# Refining a minibinder against the KH-like domain of Der

The target is the KH-like domain of Der from Helicobacter pylori, a GTPase involved in bacterial ribosome assembly. The binding site spans a helix, neighbouring strands and loops bearing lysines.

Target sequence: KRIPTSLLNSVINQATQKHPLPSDGGKLVKVYYATQFATKPPQISLIMNRPKALHFSYKRYLINTLRKEFNFLGTPLILNAKDKK

Starting binder, 75 residues in a three-helix fold: SEEIKDKVFAIVLKLIHKKVDEIAEEGLEVSLDEQKKITKELIKIAEKEHGVKDIFTDKEKKFLLNIMKNMLEDN

Computed backbone of the complex, before any changes:
Amino acid sequence: KRIPTSLLNSVINQATQKHPLPSDGGKLVKVYYATQFATKPPQISLIMNRPKALHFSYKRYLINTLRKEFNFLGTPLILNAKDKK
Amino acid sequence: SEEIKDKVFAIVLKLIHKKVDEIAEEGLEVSLDEQKKITKELIKIAEKEHGVKDIFTDKEKKFLLNIMKNMLEDN
Repeated sequence: KRIPTSLLNSVINQATQKHPLPSDGGKLVKVYYATQFATKPPQISLIMNRPKALHFSYKRYLINTLRKEFNFLGTPLILNAKDKK
Repeated sequence: SEEIKDKVFAIVLKLIHKKVDEIAEEGLEVSLDEQKKITKELIKIAEKEHGVKDIFTDKEKKFLLNIMKNMLEDN
């Protein structure tokens, strides 16, 4: 299943506004945008300024949000973080 | 169609990312007005490549501009 890219980004943006990412050593942690690059299983990359600051608990929050919004319940969903470089 | 719109949106994201890298590499300062102009230009380029015109809402255009703004702020 492929999520429209604009809708994916809208949901990610809303999720991060509702529950901001924790700062990393006093520095702001941002998700710039998200892309889905695979469907079997669904794989989504988050482009971030500090990908190593995406800790497991926040990653699960985003996965749970995406599963609810896009009806992936019962489907493996892989979420990865990448640096913008 | 939704399929074409999705492809064009993804291409605009890649074009924005590439443009930000170019700006940072060249050490350029880019005003908000210039960022708006660049974002509009990148949208038009991606639309032209797919034979479409004016396919994004104002909300989607604003979102794309905010991505460019956020990436440039971190340089």

All structures and binding changes described here come from a computational model that evaluates predicted interfaces, and none is measured.

At the start, the binder's helix 1 meets target Pro4, Thr5, Ser6, Tyr33 and Lys84. Its helix 3 meets target Asn9, Asn13, Lys30, Tyr32, Tyr33 and Lys84. Each design is made from the running best, initially the starting binder, and compared with it.

## 1. His17→Thr and Asp21→Pro

Both changes lie in binder helix 1. His17 packs against target Tyr33 and Lys84, hydrogen-bonding to the tyrosine and to the lysine's backbone, while Asp21 only grazes Lys84. Under these changes, predicted affinity for the target goes down, so the starting binder stays.

Thr17 keeps the hydrogen bond to Tyr33 and the packing against Lys84, but loses the Tyr33 packing and the backbone bond. Pro21 makes no lasting contact, and binder Met71 gains one with Tyr33. Threonine may be too short to replace the ring, and proline may distort the helix, but this design cannot separate the two effects.

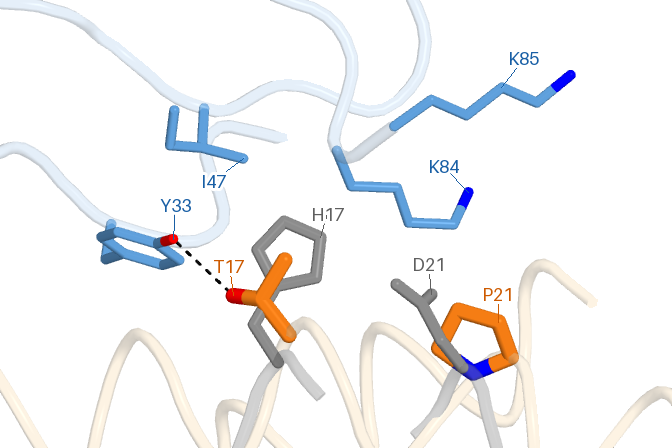
His17→Thr and Asp21→Pro are shown with old side chains in gray, new ones in orange, and target Tyr33, Ile47, Lys84 and Lys85 in blue. Only one of the repeated predictions is pictured each time, with dashes for its possible hydrogen bonds; the text goes by what most predictions agree on, which may be fewer bonds.

## 2. Ala10→Thr

Ala10, in binder helix 1, just brushes target Thr5. With threonine here, the binder is predicted to bind more strongly than the running best.

Thr10 forms a hydrogen bond to Thr5. Alanine's methyl group cannot do this, so the gain probably comes from placing a hydroxyl beside a polar partner already within reach. The change is carried forward.

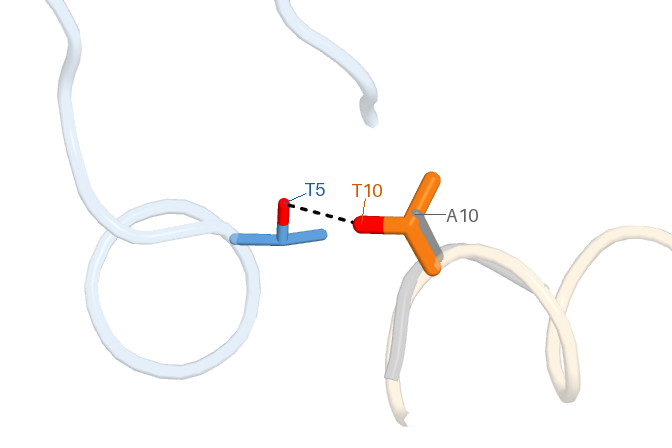
Ala10→Thr is shown with target Thr5.

## 3. Asp21→Met

Let's talk about Asp21→Met, which replaces the helix 1 residue that skims target Lys84. In the model, it helps binding to the target.

Met21 packs against target Lys84 and Lys85, and binder Met71 gains a backbone hydrogen bond to Lys84. An acid might seem the natural partner for lysines, but each lysine carries its charge on a long hydrocarbon stem. Flexible, nonpolar methionine plausibly lies along those stems better than short aspartate can. Met21 joins the running best.

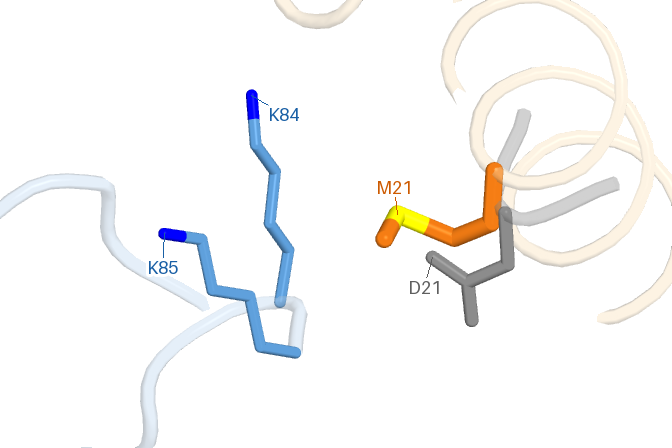
Asp21→Met is shown with target Lys84 and Lys85.

## 4. Met21→Tyr

Binder Met21, resting against target Lys84 and Lys85, now becomes tyrosine. The computed verdict on this change is reduced binding.

Tyr21 loses the Lys84 contact and makes only a glancing one with Lys85. Its rigid ring seems less able to follow the lysine side chains, so methionine stays.

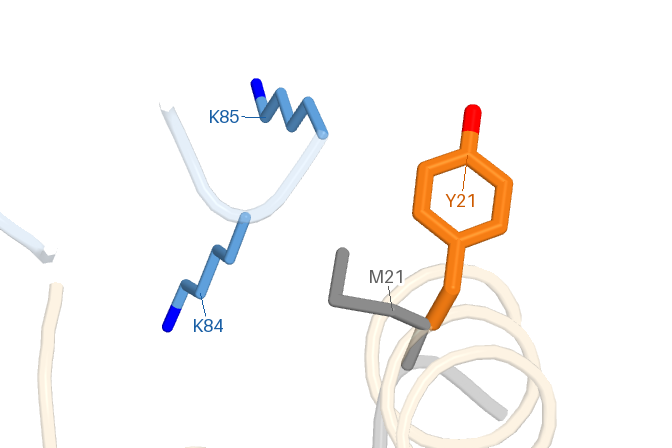
Met21→Tyr is shown with target Lys84 and Lys85.

## 5. Phe63→Met and Leu65→Phe

In binder helix 3, Phe63 lies against target Asn9 and Asn13, while Leu65 has no regular contact with the target. Predicted binding after the two changes is greatly improved.

Met63 packs against target Asn9 and Ser10, and Phe65 remains off the interface. Methionine may fit this polar helix surface better than a broad ring does, while Phe65 could affect the binder's own packing. Neither is tested alone, so the credit belongs to the pair, and both are carried forward.

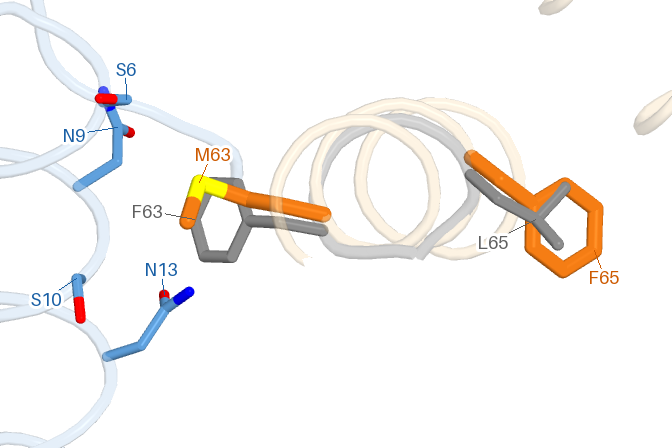
Phe63→Met and Leu65→Phe are shown with target Ser6, Asn9, Ser10 and Asn13.

## 6. Ile4→Val and Glu73→Ala

Binder Ile4, in helix 1, sits outside the interface, whereas Glu73, in helix 3, forms a salt bridge with target Lys30. The modelled effect of these changes on binding, judged against the running best, is about neutral.

Neither new residue engages the target, so the salt bridge disappears at little apparent cost. Binder Asp74 also pairs with Lys30, which may make Glu73 dispensable. Neither change is kept.

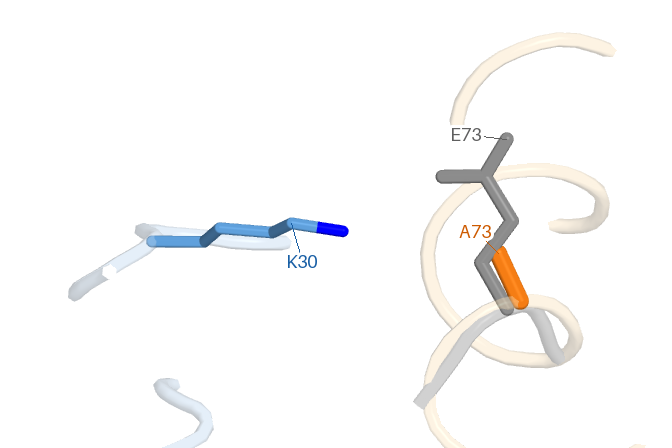
Glu73→Ala is shown with target Lys30.

## 7. Lys37→Arg and Lys44→Glu

These lysines belong to binder helix 2 and have no consistent partner on the target. Under the two changes, predicted affinity holds roughly steady.

Arg37 and Glu44 also lie clear of the target, probably explaining why even a charge reversal is tolerated. The running best stays as it is.

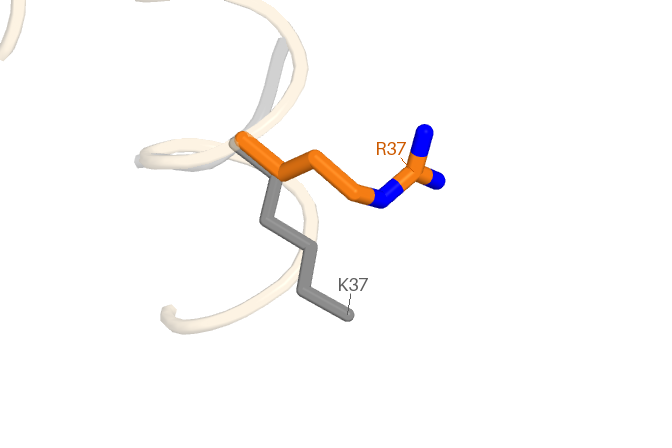
Lys37→Arg is shown, with no target residue near enough to draw.

## 8. Lys7→Ala

Binder Lys7 is in helix 1 but takes no steady part in the interface. With alanine here, the binder is expected to bind about as strongly as the running best.

Ala7 finds no partner either. Adjacent residues in a helix point in different directions, so a position can border a contact residue, here binder Asp6, and contribute little itself. The change is set aside.

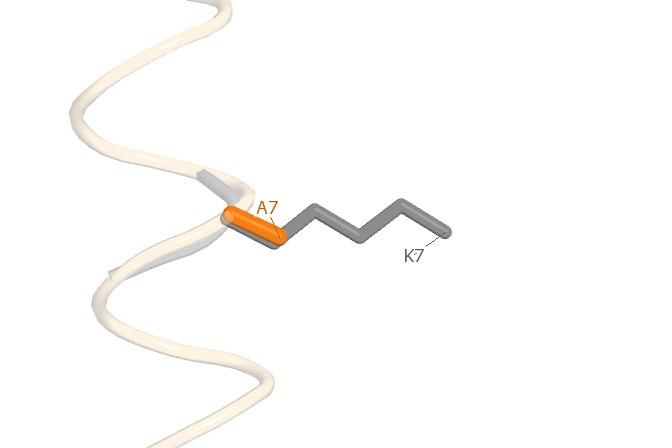
Lys7→Ala is shown, with no target residue in drawing range.

## 9. Met21→Tyr

Let's return to Met21→Tyr, now in a binder carrying Met63 and Phe65. The methionine still lies against target Lys84 and Lys85. The change hurts predicted binding.

This time Tyr21 holds no stable contact with the target. The repeated result supports the inference that fit to the lysines matters more than side-chain size. Met21 is retained.

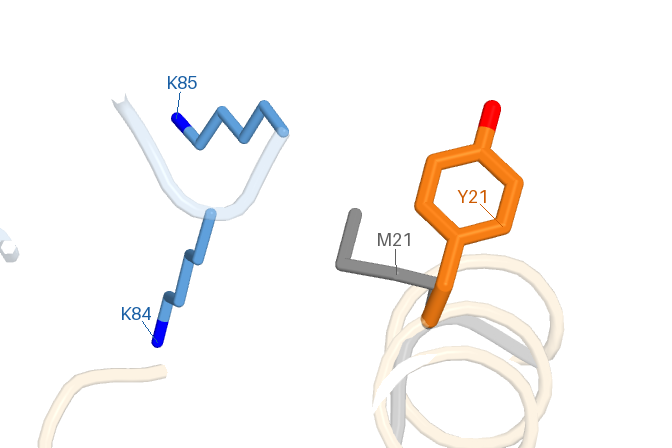
Met21→Tyr appears beside target Lys84 and Lys85.

## 10. Ile4→Val

Binder Ile4, off the interface near the start of helix 1, now changes alone. The model's verdict is essentially unchanged binding.

Val4 likewise stays off the target and is not adopted. This helps interpret design 6: if valine is neutral alone, it is unlikely to be masking a substantial loss from Glu73→Ala.

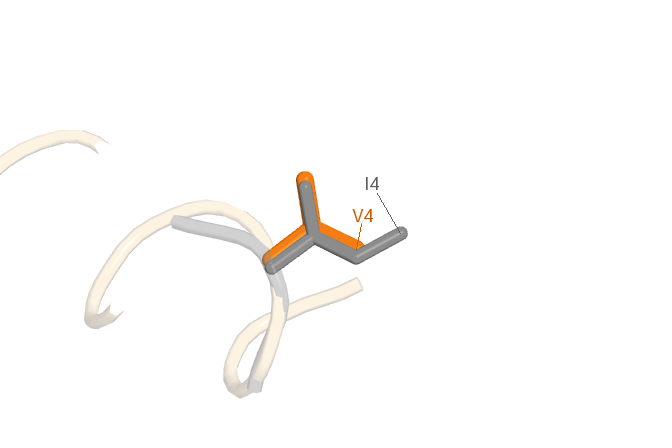
Ile4→Val is shown, with no target residue close enough to include.

## 11. Lys18→Glu

Binder Lys18 follows His17 in helix 1 but makes no sustained target contact. Computed binding after the change to glutamate is about the same.

Glu18 picks up no contact. Although the site contains several lysines, adding negative charge without a direct partner appears to achieve little. The running best keeps Lys18.

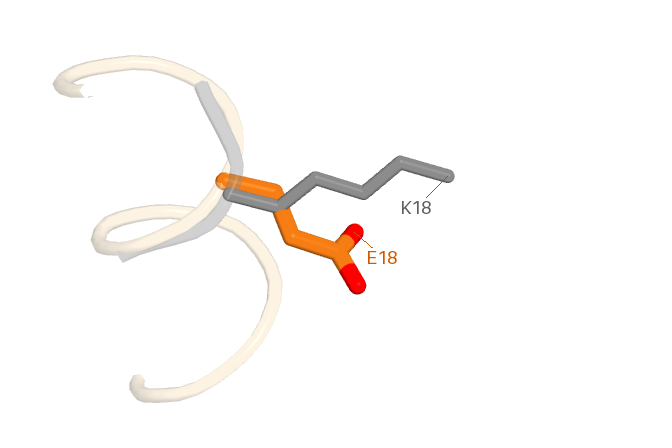
Lys18→Glu is shown, with the target too distant to draw.

## 12. Asp6→Glu and Phe9→Pro

In binder helix 1, Asp6 rests against target Pro4 and hydrogen-bonds to the side chain and backbone of target Thr5. Binder Phe9 covers target Thr5 and Ser6. The predicted effect of changing both, judged against the running best, is a large reduction in binding.

Glu6 loses the hydrogen bonds and only skims target Arg2 and Thr5. Pro9 touches Thr5 but not Ser6, and binder Met63 shifts from target Ser10 to Ser6. Glutamate's extra carbon may misplace its carboxylate, while proline removes a broad ring and may disrupt the helix. Either or both could be responsible, and both are dropped.

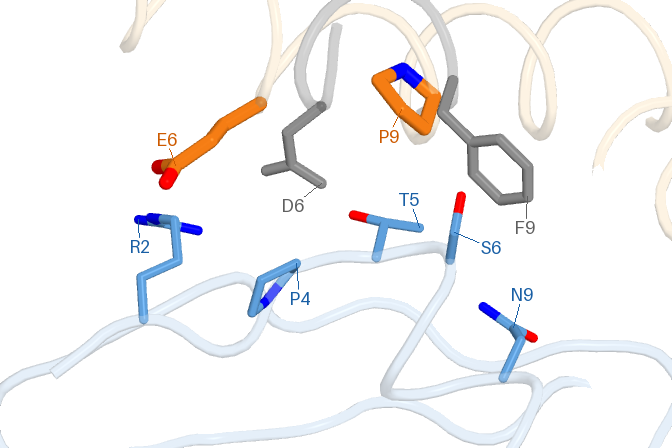
Asp6→Glu and Phe9→Pro are shown with target Arg2, Pro4, Thr5, Ser6 and Asn9.

## 13. Glu49→Lys

Glu49 lies in binder helix 2, outside the contact surface. Under Glu49→Lys, modelled affinity stays about level.

Lys49 does not engage the target. Elsewhere, binder Glu60 stops packing against target Ser6, and the contacts do not explain why this costs so little. The change is not kept.

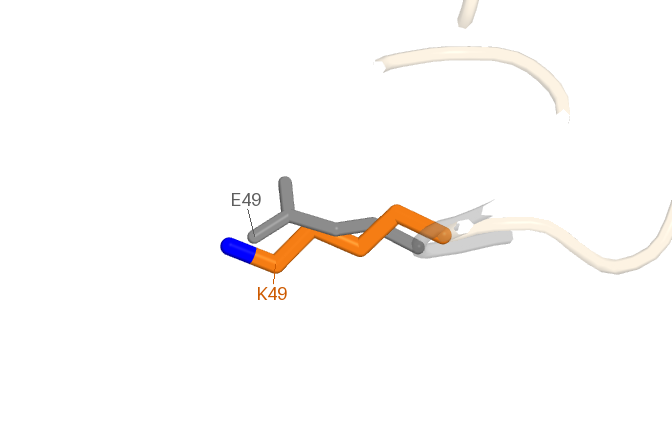
Glu49→Lys is shown, with no target residue near enough to appear.

## 14. Glu26→Leu and Phe56→Leu

Binder Glu26 is in helix 1 and Phe56 is in a loop, neither in steady contact with the target. With leucine at both positions, predicted binding is about as strong as that of the running best.

Neither leucine joins the interface, so their nonpolar surfaces presumably have nothing on the target to cover. The running best is unchanged.

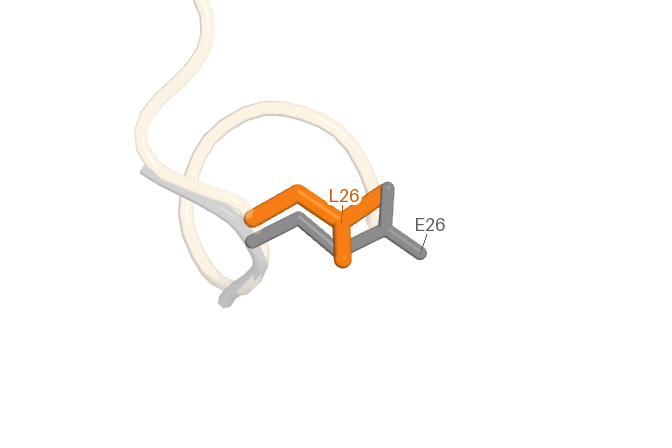
Glu26→Leu is shown, with the target beyond drawing range.

## 15. Lys5→Arg

Consider Lys5→Arg, at a binder helix 1 position with no regular target partner. It makes no appreciable difference to predicted binding.

Arg5 preserves the positive charge and adds no contact, which fits the neutral result. Lys5 remains.

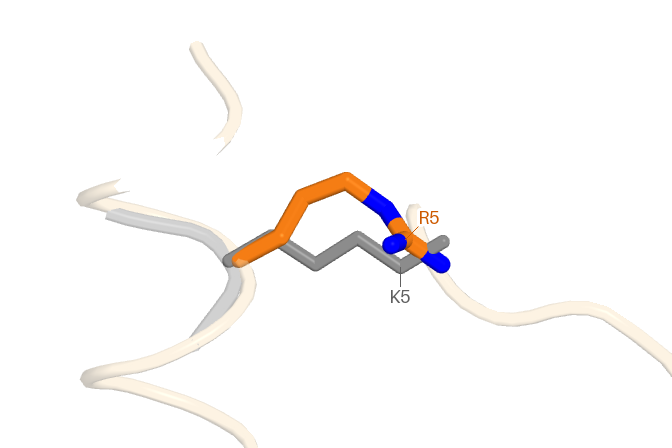
Lys5→Arg is shown, with no target residue close enough to draw.

## 16. His17→Arg

Binder His17 packs against target Tyr33 and Lys84, with hydrogen bonds to Tyr33 and the Lys84 backbone. The computed verdict on arginine here is reduced binding.

Arg17 still lies against Lys84 and hydrogen-bonds to the backbone of target Asp83, Lys84 and Lys85. However, it loses Tyr33 and brings its positive charge close to target Lys82, costs that probably outweigh the new bonds. Threonine in design 1 also gives up the Tyr33 packing, suggesting that this contact matters. His17 stays.

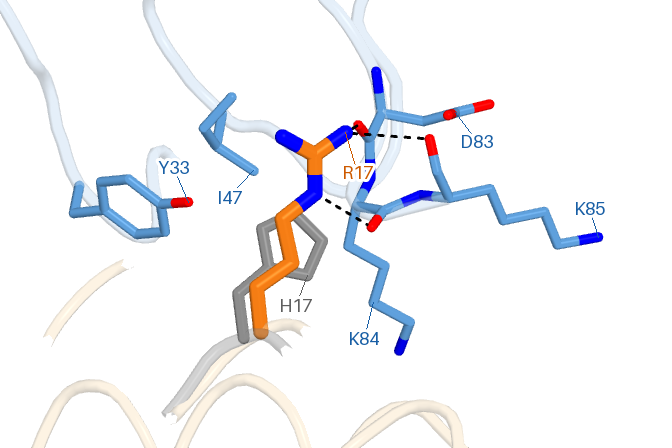
His17→Arg is shown with target Tyr33, Ile47, Asp83, Lys84 and Lys85.

## 17. Glu41→Arg and Glu73→Ala

Binder Glu41, in helix 2, is off the interface, while Glu73 pairs with target Lys30. Expected binding after both changes is largely unaltered.

Neither Arg41 nor Ala73 holds a target contact. As in design 6, the Glu73 salt bridge appears expendable. Neither change is carried forward.

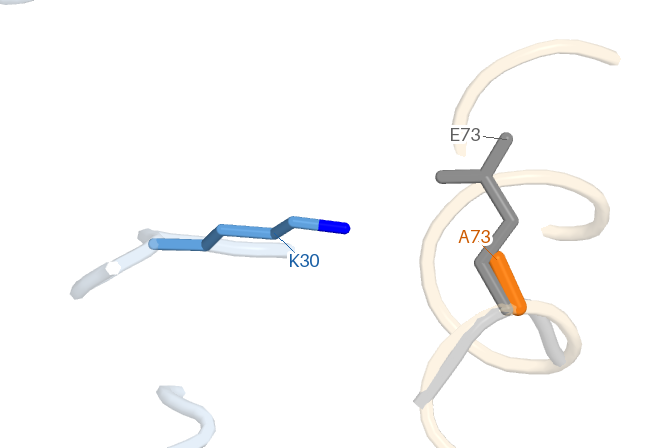
Glu73→Ala appears beside target Lys30.

## 18. Phe9→Tyr

Binder Phe9 lies over target Thr5 and Ser6, and tyrosine adds a hydroxyl to its ring. The effect on predicted binding, judged against the running best, is a reduction.

Tyr9 touches the same residues, so the contacts do not explain the loss. One possibility is that the hydroxyl sheds water without gaining a hydrogen bond in return. Phe9 is retained.

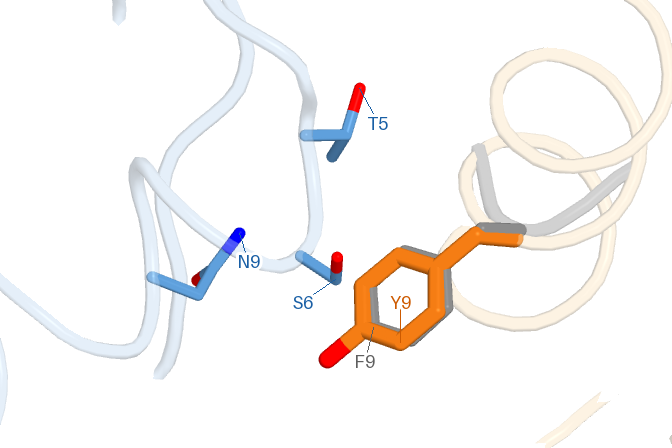
Phe9→Tyr is shown with target Thr5, Ser6 and Asn9.

## The overall best and what the target favors

The overall best is design 5, which carries Ala10→Thr, Asp21→Met, Phe63→Met and Leu65→Phe. It is predicted to bind far better than the starting binder, and its interface is modelled with confidence.

Final sequence: SEEIKDKVFTIVLKLIHKKVMEIAEEGLEVSLDEQKKITKELIKIAEKEHGVKDIFTDKEKKMLFNIMKNMLEDN

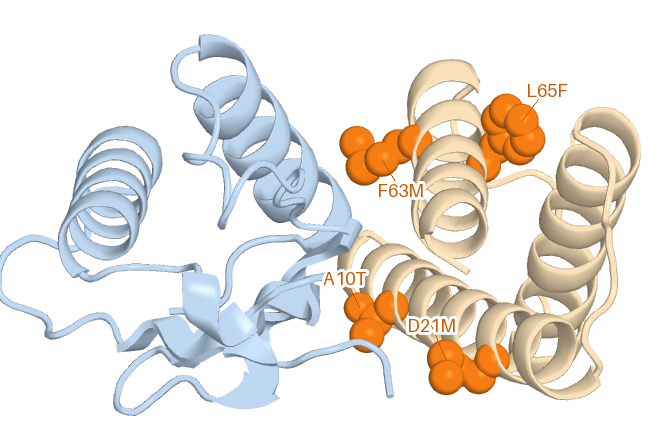
The whole final complex is shown with the target in pale blue, the binder in pale orange, and side chains that differ from the start as orange spheres.

Around target Pro4, Thr5 and Ser6, the predictions favor short hydrogen-bonding side chains at binder positions 6 and 10, namely aspartate and threonine, with phenylalanine at 9. Further along helix 1, they favor histidine at 17 to span target Tyr33 and Lys84, and flexible methionine at 21 against target Lys84 and Lys85.

On binder helix 3, they favor Met63 against target Asn9 and Ser10, though it is tested only together with Phe65. Nonpolar binder residues Leu13, Ile67 and Met71 cover target Tyr33, while binder Asn70, Met71 and Asp74 meet target Tyr32. Binder Asp74 also pairs with target Lys30, and binder Glu60 and Asn75 hydrogen-bond to target Ser6 and Lys84, respectively. These supporting residues are never varied, so their value is inferred from the structure alone.

The predictions argue against tyrosine at binder positions 9 or 21, arginine at 17, and both paired changes that put proline into helix 1. Binder Glu73 appears optional, and designs that change only positions outside the interface make little difference. Overall, the predictions favor side chains whose length and shape fit the target surface over added bulk or charge.